The starting design is a nanobody modelled against a HicA-like toxin from Mycobacterium ostraviense.

Target: MPKRTEVIKKIEDAAKNNGITFTFKRHGGNHDIYDLDGTMIPIERHRNLDPGYAEMVYKQCQGKLGRGWWR

Starting design: QVQLVESVGGLVQPGDSLRLSCAASGPNFDKYLIAWFRQVPGKEREFVSHISPDDYTFYADSVEGRFTISRDSAKRTVYLQMNTLAPEDTAAYYCAARTDLSGDLLDADGYDSWGQGTLVTVSS

Predicted structure:
């Protein structure tokens, strides 16, 4: 199971490589909200993320990071 | 080409519960992310909750802990259980569907199919 920190770092690195920002926006209830160049990305706070959930998070980033960018 | 129909809403008192349903017709129900939005006249549609094809859920801060979204694939229906209703929950509630999960899932502009809306009134 991917760690939450690994998912966040993967998005951070890809955003950097694409010349766009990925920043923490706010704490929500059970999620933290990140801002990927104007796209709000909710990410659960659990230390380990279900692989299907992590993929859904990556898919939300596709408009900014490219189709299938996480593969 | 999914068609969405919300259940009849209602007039309730503060603290009451109400359950909305969103019945989907058409193919590929299991591929849709279904969301609820709500709208107060004169304001933009506000994200409430969504449920992904794999049953991952997310809630707006204003409703988390009080509202529960669920899906019954056999009935091709999504439910929104609204507990501890308050006057600020008064709005027209819309269900919406999308298949492309790229982009901002909280943004109404990303949803391709919409129900007609149903009014929920919580008296003040």
């Amino acid at each position: 199971m991917p760690k939450r920190t690994e998912v966040i770092k993967k998005i951070e690195d890809a955003a950097k490589n694409n010349g766009i920002t990925f920043t923490f926006k706010r704490h929500g209830g059970n999620h933290d909200i990140y801002d990927l160049d104007g796209t709000m990305i909710p990410i659960e706070r659990h230390r380990n993320l279900d692989p299907g959930y992590a993929e859904m998070v990556y898919k939300q980033c596709q408009g900014k990071l490219g189709r299938g960018w996480w593969r | 080409q999914v068609q969405l129909v919300e259940s009849v809403g209602g007039l309730v008192q503060p603290g009451d519960s109400l359950r909305l349903s969103c019945a989907a017709s058409g193919p590929n129900f299991d591929k849709y992310l279904i969301a609820w939005f709500r709208q107060v006249p004169g304001k933009e549609r506000e994200f409430v909750s969504h449920i992904s094809p794999d049953d991952y859920t997310f809630y707006a801060d204003s409703v988390e802990g009080r509202f529960t979204i669920s899906r019954d694939s056999a009935k091709r229906t999504v439910y929104l259980q609204m507990n501890t209703l308050a006057p600020e929950d008064t709005a027209a509630y819309y269900c919406a569907a999308r298949t492309d999960l790229s982009g901002d899932l909280l943004d109404a502009d990303g949803y391709d199919s919409w129900g007609q809306g149903t009014l929920v009134t919580v008296s003040s």

Numbering is sequential along each chain. The binder's CDR2 rests against a target helix and the neighbouring strands, and CDR3 touches both too. From the framework, binder Asp61 forms a salt bridge with target Arg26, and binder Glu64 hydrogen-bonds to the target's Gly29–Asn30 loop. All structures and binding effects here are computed, not measured, and may be mistaken. Each candidate mutates the running best and is compared with it.

Q: Binder Ser102 in CDR3 grazes the target helix at Lys59, Gln60, Gln62 and Gly63. Can Ser102Asp be regarded as beneficial for engaging the target?

A: Yes, it is predicted to be beneficial and is kept. Asp102 packs against target Gln62 and hydrogen-bonds to the Gly63 backbone, while binder Leu101 settles against target Lys59. The slightly longer polar side chain probably anchors the loop.

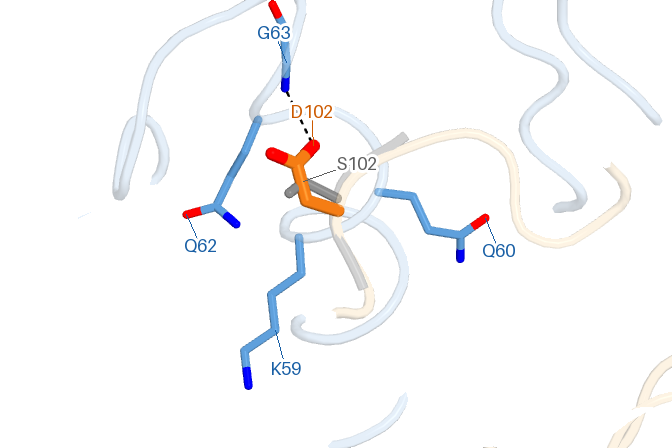
Ser102Asp near Lys59, Gln60, Gln62 and Gly63, with the old side chain gray, the new one orange and target residues blue. The close-ups each come from a single predicted structure, whose polar contacts are dashed; the discussion ignores those that don't recur across predictions.

Q: Binder Tyr56 hydrogen-bonds to target Asp50 and the Tyr53 backbone and lies against Gly52, Tyr53 and Met56. Binder Asp55 and Ala108 have no stable contacts. Do Asp55Glu, Tyr56Gly and Ala108Pro leave affinity intact?

A: No, predicted affinity drops sharply, and no reliable pose emerges. Losing the tyrosine's ring and hydroxyl is the likeliest cause, though it is not isolated.

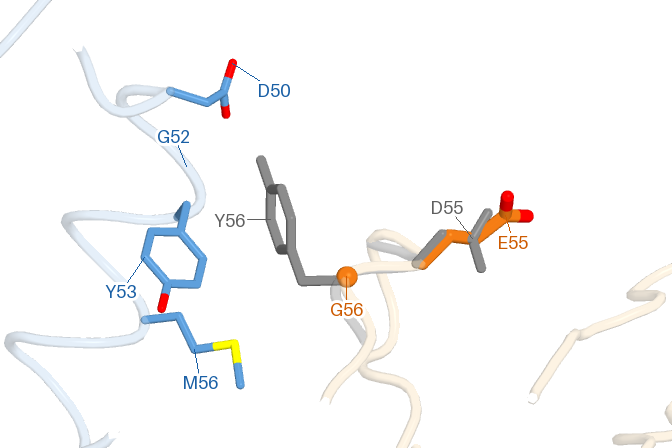
Tyr56Gly and Asp55Glu, overlaid on the earlier pose, near target Asp50, Gly52, Tyr53 and Met56.

Q: Binder Phe58 covers target His31, Ile33 and Pro42, and binder Leu105 leans on target Gln60. How would Phe58Ala with Leu105Tyr change the interaction?

A: It is predicted to weaken greatly, leaving the placement uncertain. Alanine may expose the largely nonpolar patch, tyrosine may crowd the helix, or both.

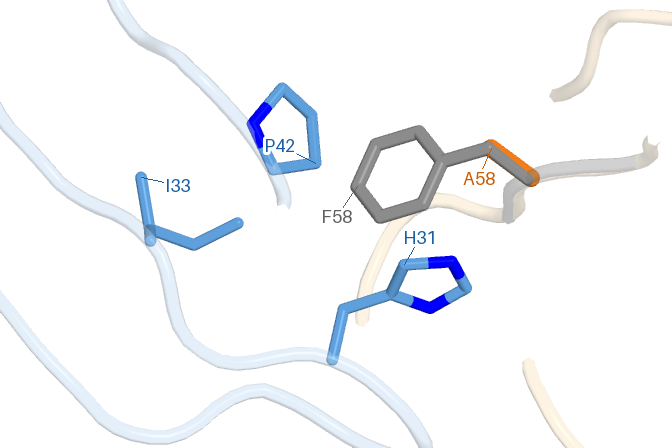
Phe58Ala, overlaid on the earlier pose, near target His31, Ile33 and Pro42.

Q: Binder Gly103 makes a backbone-to-backbone hydrogen bond with target Gln60, which binder Leu105 also touches. Would ordering Gly103Glu with Leu105Met give me a better binder?

A: No, a far worse one is predicted, with no dependable pose. So close a backbone approach may require glycine, although methionine could share the blame.

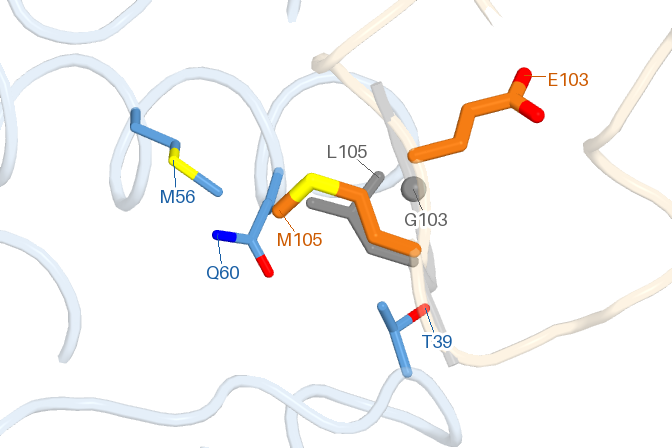
Gly103Glu and Leu105Met, overlaid on the earlier pose, near target Thr39, Met56 and Gln60.

Q: Binder Asp55 in CDR2 and Asp109 in CDR3 make no lasting target contact. Can Asp55Gly with Asp109Lys be considered beneficial?

A: Yes, the pair is predicted to help and is carried forward. Neither new residue touches the target steadily, so contacts do not explain the gain.

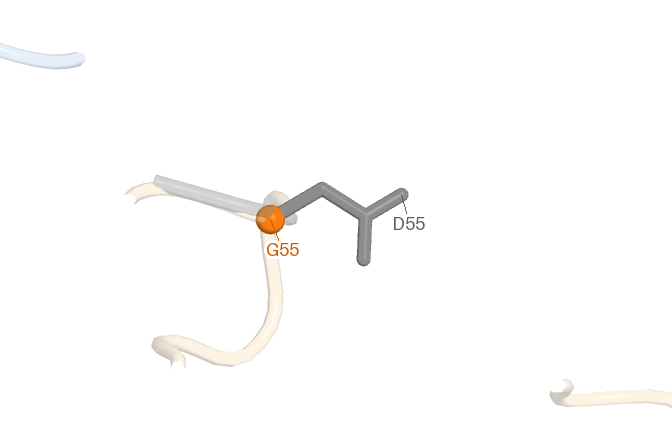
Asp55Gly, with no target residue close enough to draw.

Q: Binder Asp54 in CDR2 also lacks a stable contact. Does Asp54Glu leave affinity intact?

A: Yes, predicted affinity is about the same, and the running best stays. Glutamate keeps the charge and likewise finds no partner.

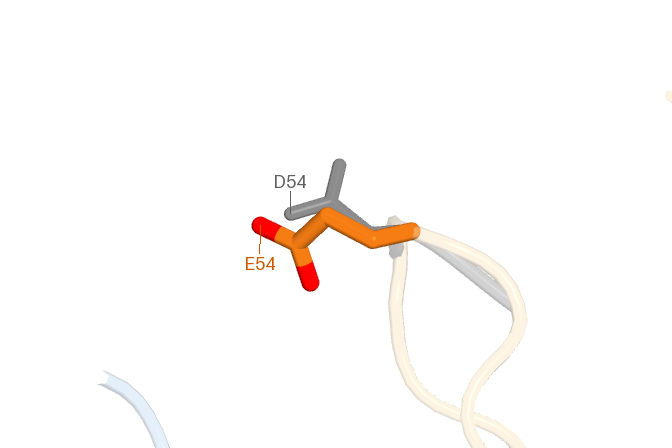
Asp54Glu, with no target residue within drawing range.

Q: Binder Asp102 touches target Gln62 and bonds to the Gly63 backbone, while binder Asp30 in CDR1 and Thr99 in CDR3 hold no steady contact. How would Asp30Ser, Thr99Ser and Asp102Thr change the interaction?

A: They are predicted to strengthen it, and all are kept. Thr102 still packs against target Gln62 and now hydrogen-bonds to it instead of Gly63. Its hydroxyl may suit that amide, but the serines, though still without contacts, could also contribute.

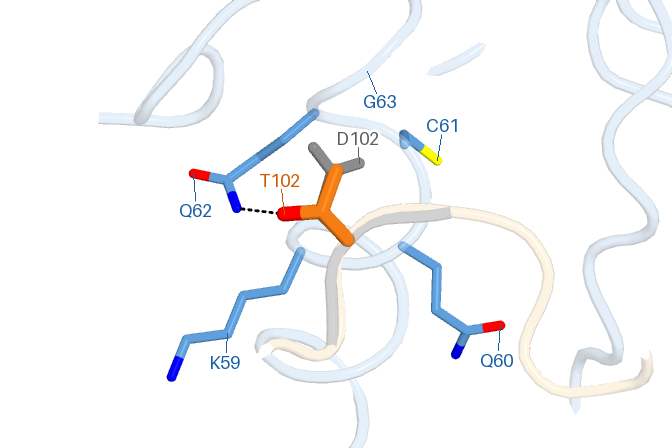
Asp102Thr beside the target stretch from Lys59 to Gly63.

Q: Binder Asp104 rests on target Met40 and hydrogen-bonds to its backbone, while binder Leu106 only brushes it. Would ordering Asp104Ser with Leu106Trp give me a better binder?

A: No, the prediction is much worse, without a trustworthy pose. Serine may be too short to reach the strand, or tryptophan too bulky beside it.

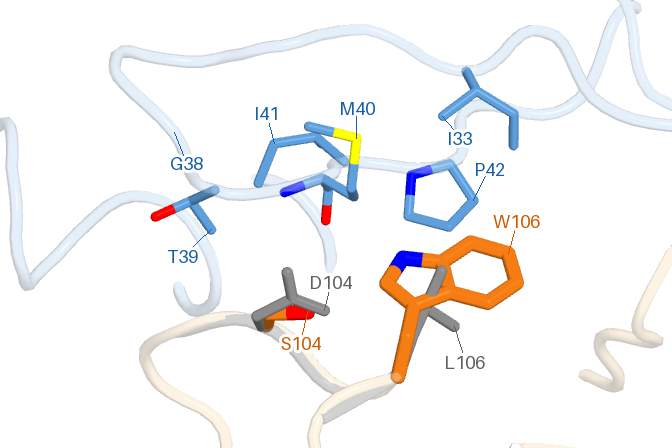
Leu106Trp and Asp104Ser, overlaid on the earlier pose, near target Ile33 and Gly38 through Pro42.

Q: Binder Leu105 sits against target Gln60. Can Leu105Phe alone be regarded as beneficial?

A: No, it is predicted to be strongly detrimental. The ring touches target Met56 as well as Gln60, but binder Tyr56 loses its packing against target Asp50. The added bulk may nudge the binder out of position.

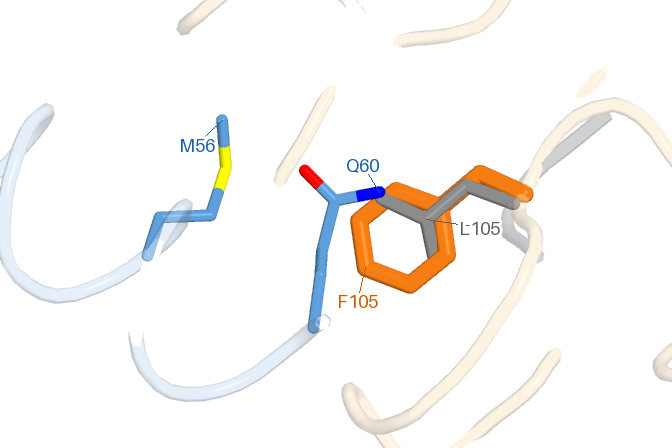
Leu105Phe beside target Met56 and Gln60.

Q: Binder Thr102 hydrogen-bonds to target Gln62, and binder Asp104 to the target's Met40 backbone. Do Thr102Tyr and Asp104Gln leave affinity intact?

A: No, predicted affinity falls steeply, and the pose is unresolved. Both replacements are longer, so either might overshoot its partner.

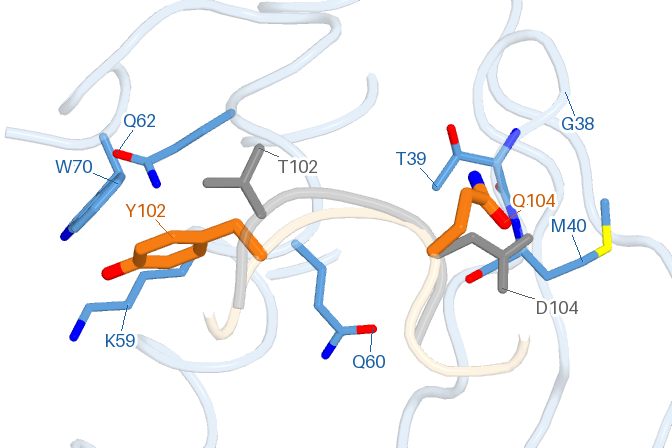
Thr102Tyr and Asp104Gln, overlaid on the earlier pose, near target residues including Met40, Gln60 and Gln62.

Q: Binder Leu101 skims target Met56, Lys59 and Gln60, and binder Leu105 packs against Gln60. How would Leu101Pro with Leu105Glu change the interaction?

A: They are expected to weaken it severely, and no convincing pose appears. Proline may distort CDR3, while glutamate puts charge where a nonpolar side chain sat.

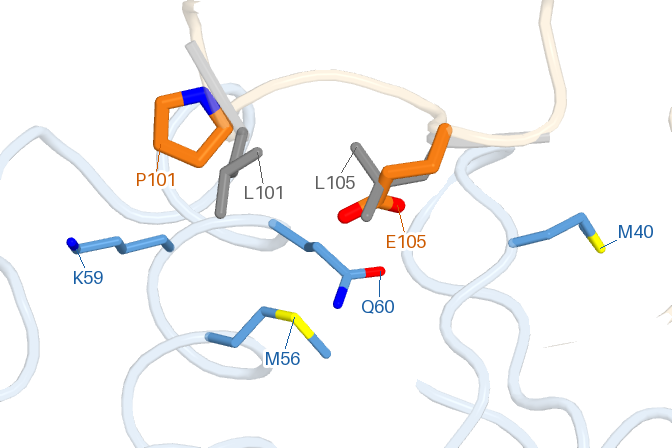
Leu105Glu and Leu101Pro, overlaid on the earlier pose, near target Met40, Met56, Lys59 and Gln60.

Q: Binder Thr57 in CDR2 lightly touches target His31, and binder Asp54 has no steady partner. Would ordering Asp54Glu with Thr57Phe give me a better binder?

A: Yes, a better binder is predicted, and both mutations stay. Glu54 remains unpartnered and Phe57 only grazes target His31, but in CDR3, Asp100 gains a salt bridge and Thr102 a hydrogen bond, both with target Arg67. Asp54Glu was neutral earlier, which suggests an indirect effect of Phe57.

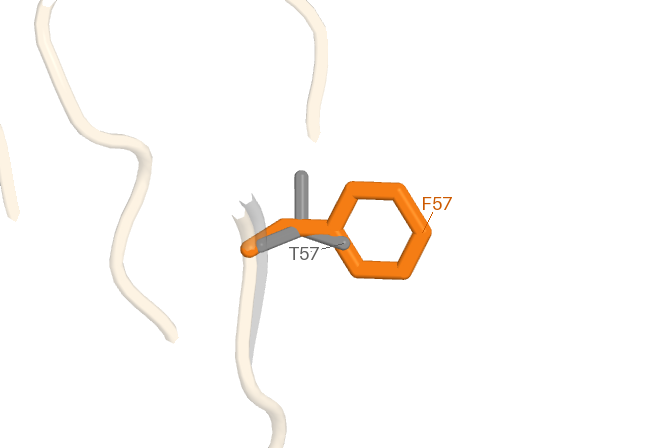
Thr57Phe, with no target residue near enough to show.

Q: Binder Thr102 now hydrogen-bonds to target Gln62 and Arg67. Can Thr102Ile be considered beneficial?

A: No, it is predicted to be detrimental. Isoleucine still packs against target Gln62, but both hydrogen bonds vanish, as does binder Asp100's salt bridge. The hydroxyl probably helps position target Arg67.

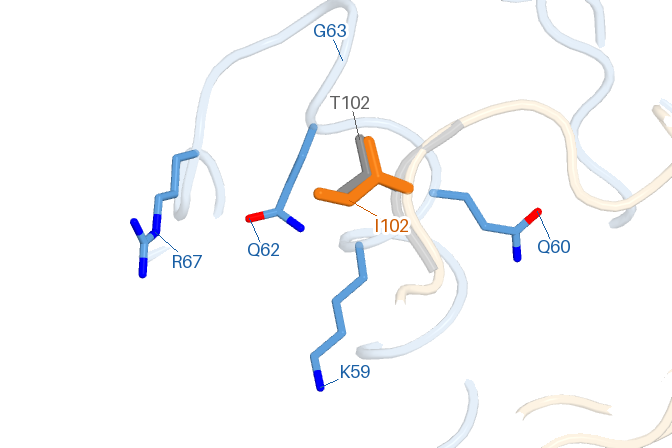
Thr102Ile near target Lys59, Gln60, Gln62, Gly63 and Arg67.

Q: Binder Asp100 pairs with target Arg67, and binder Gly103 bonds backbone to backbone with target Gln60. Do Asp100Met and Gly103Met leave affinity intact?

A: No, predicted affinity plunges, with no credible pose. Methionine cannot form the salt bridge, and a side chain at 103 may again obstruct the backbone's approach.

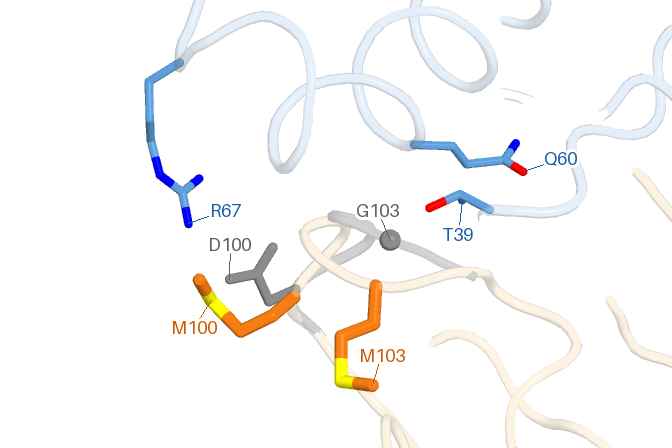
Gly103Met and Asp100Met, overlaid on the earlier pose, near target Thr39, Gln60 and Arg67.

Q: Binder Leu106 makes only glancing contact with target Met40 and Pro42. How would Leu106Tyr change the interaction?

A: It is predicted to weaken it. Tyrosine packs against both and hydrogen-bonds to target Gln60, and binder Phe58 also reaches target Met40. However, binder Asp104 loses its packing and backbone bond there, which apparently outweighs the gains.

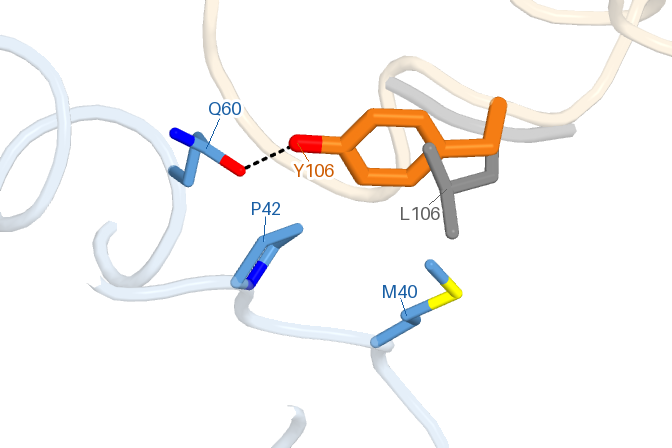
Leu106Tyr beside target Met40, Pro42 and Gln60.

Q: Binder Ser52 and Phe57 graze target Met56 and His31 respectively, and binder Thr102 bonds to target Gln62 and Arg67. Would ordering Ser52Asp, Phe57Ile and Thr102Arg give me a better binder?

A: No, a much poorer one is predicted, with an uncertain pose. The new arginine may repel target Arg67, but the other mutations could matter too.

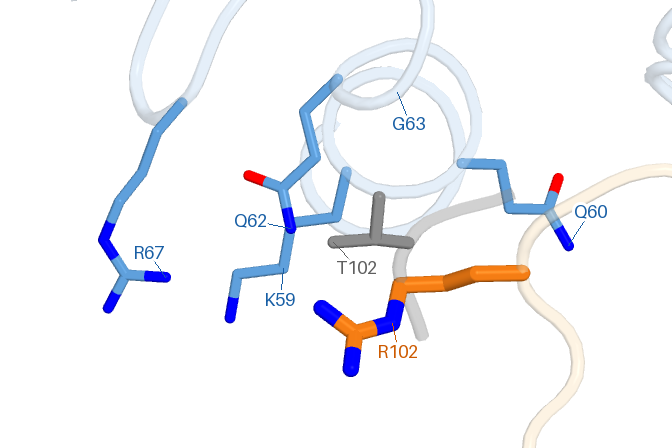
Thr102Arg, overlaid on the earlier pose, near target Lys59, Gln60, Gln62, Gly63 and Arg67.

The best design overall carries Asp30Ser, Asp54Glu, Asp55Gly, Thr57Phe, Thr99Ser, Ser102Thr and Asp109Lys. It is predicted to bind far better than the start, with a confidently modelled interface.

Final design: QVQLVESVGGLVQPGDSLRLSCAASGPNFSKYLIAWFRQVPGKEREFVSHISPEGYFFYADSVEGRFTISRDSAKRTVYLQMNTLAPEDTAAYYCAARSDLTGDLLDAKGYDSWGQGTLVTVSS

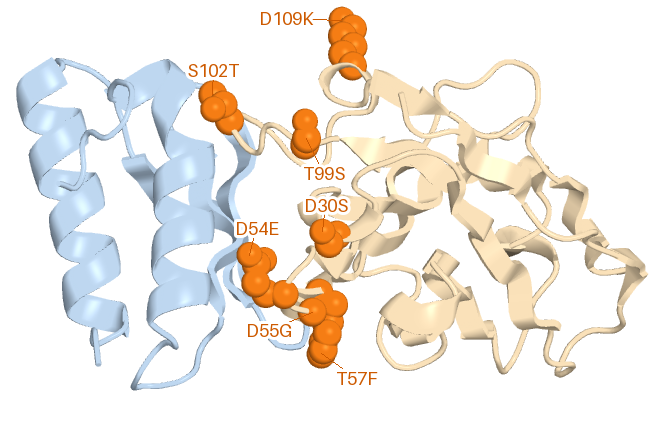
The final complex, with the target pale blue, the binder pale orange and changed side chains as orange spheres.

The predictions favor keeping the binder's CDR2 aromatics: Tyr56 against target Asp50 and the helix, and Phe58 over target His31, Ile33 and Pro42. Framework Asp61 and Glu64 hold target Arg26 and the Gly29–Asn30 loop, though neither is tested.

In CDR3, they favor an acid at 100 for target Arg67, a small polar residue such as threonine at 102 for target Gln62 and Arg67, Gly103 and Leu105 against target Gln60, and Asp104 on the target's Met40 backbone. Support for positions 56, 58, 100, 103 and 104 comes from contacts and combined mutations, so it is less certain. Avoid stripping the polar group from 102 or putting aromatic bulk at 105 or 106, where added contacts come at the cost of existing ones.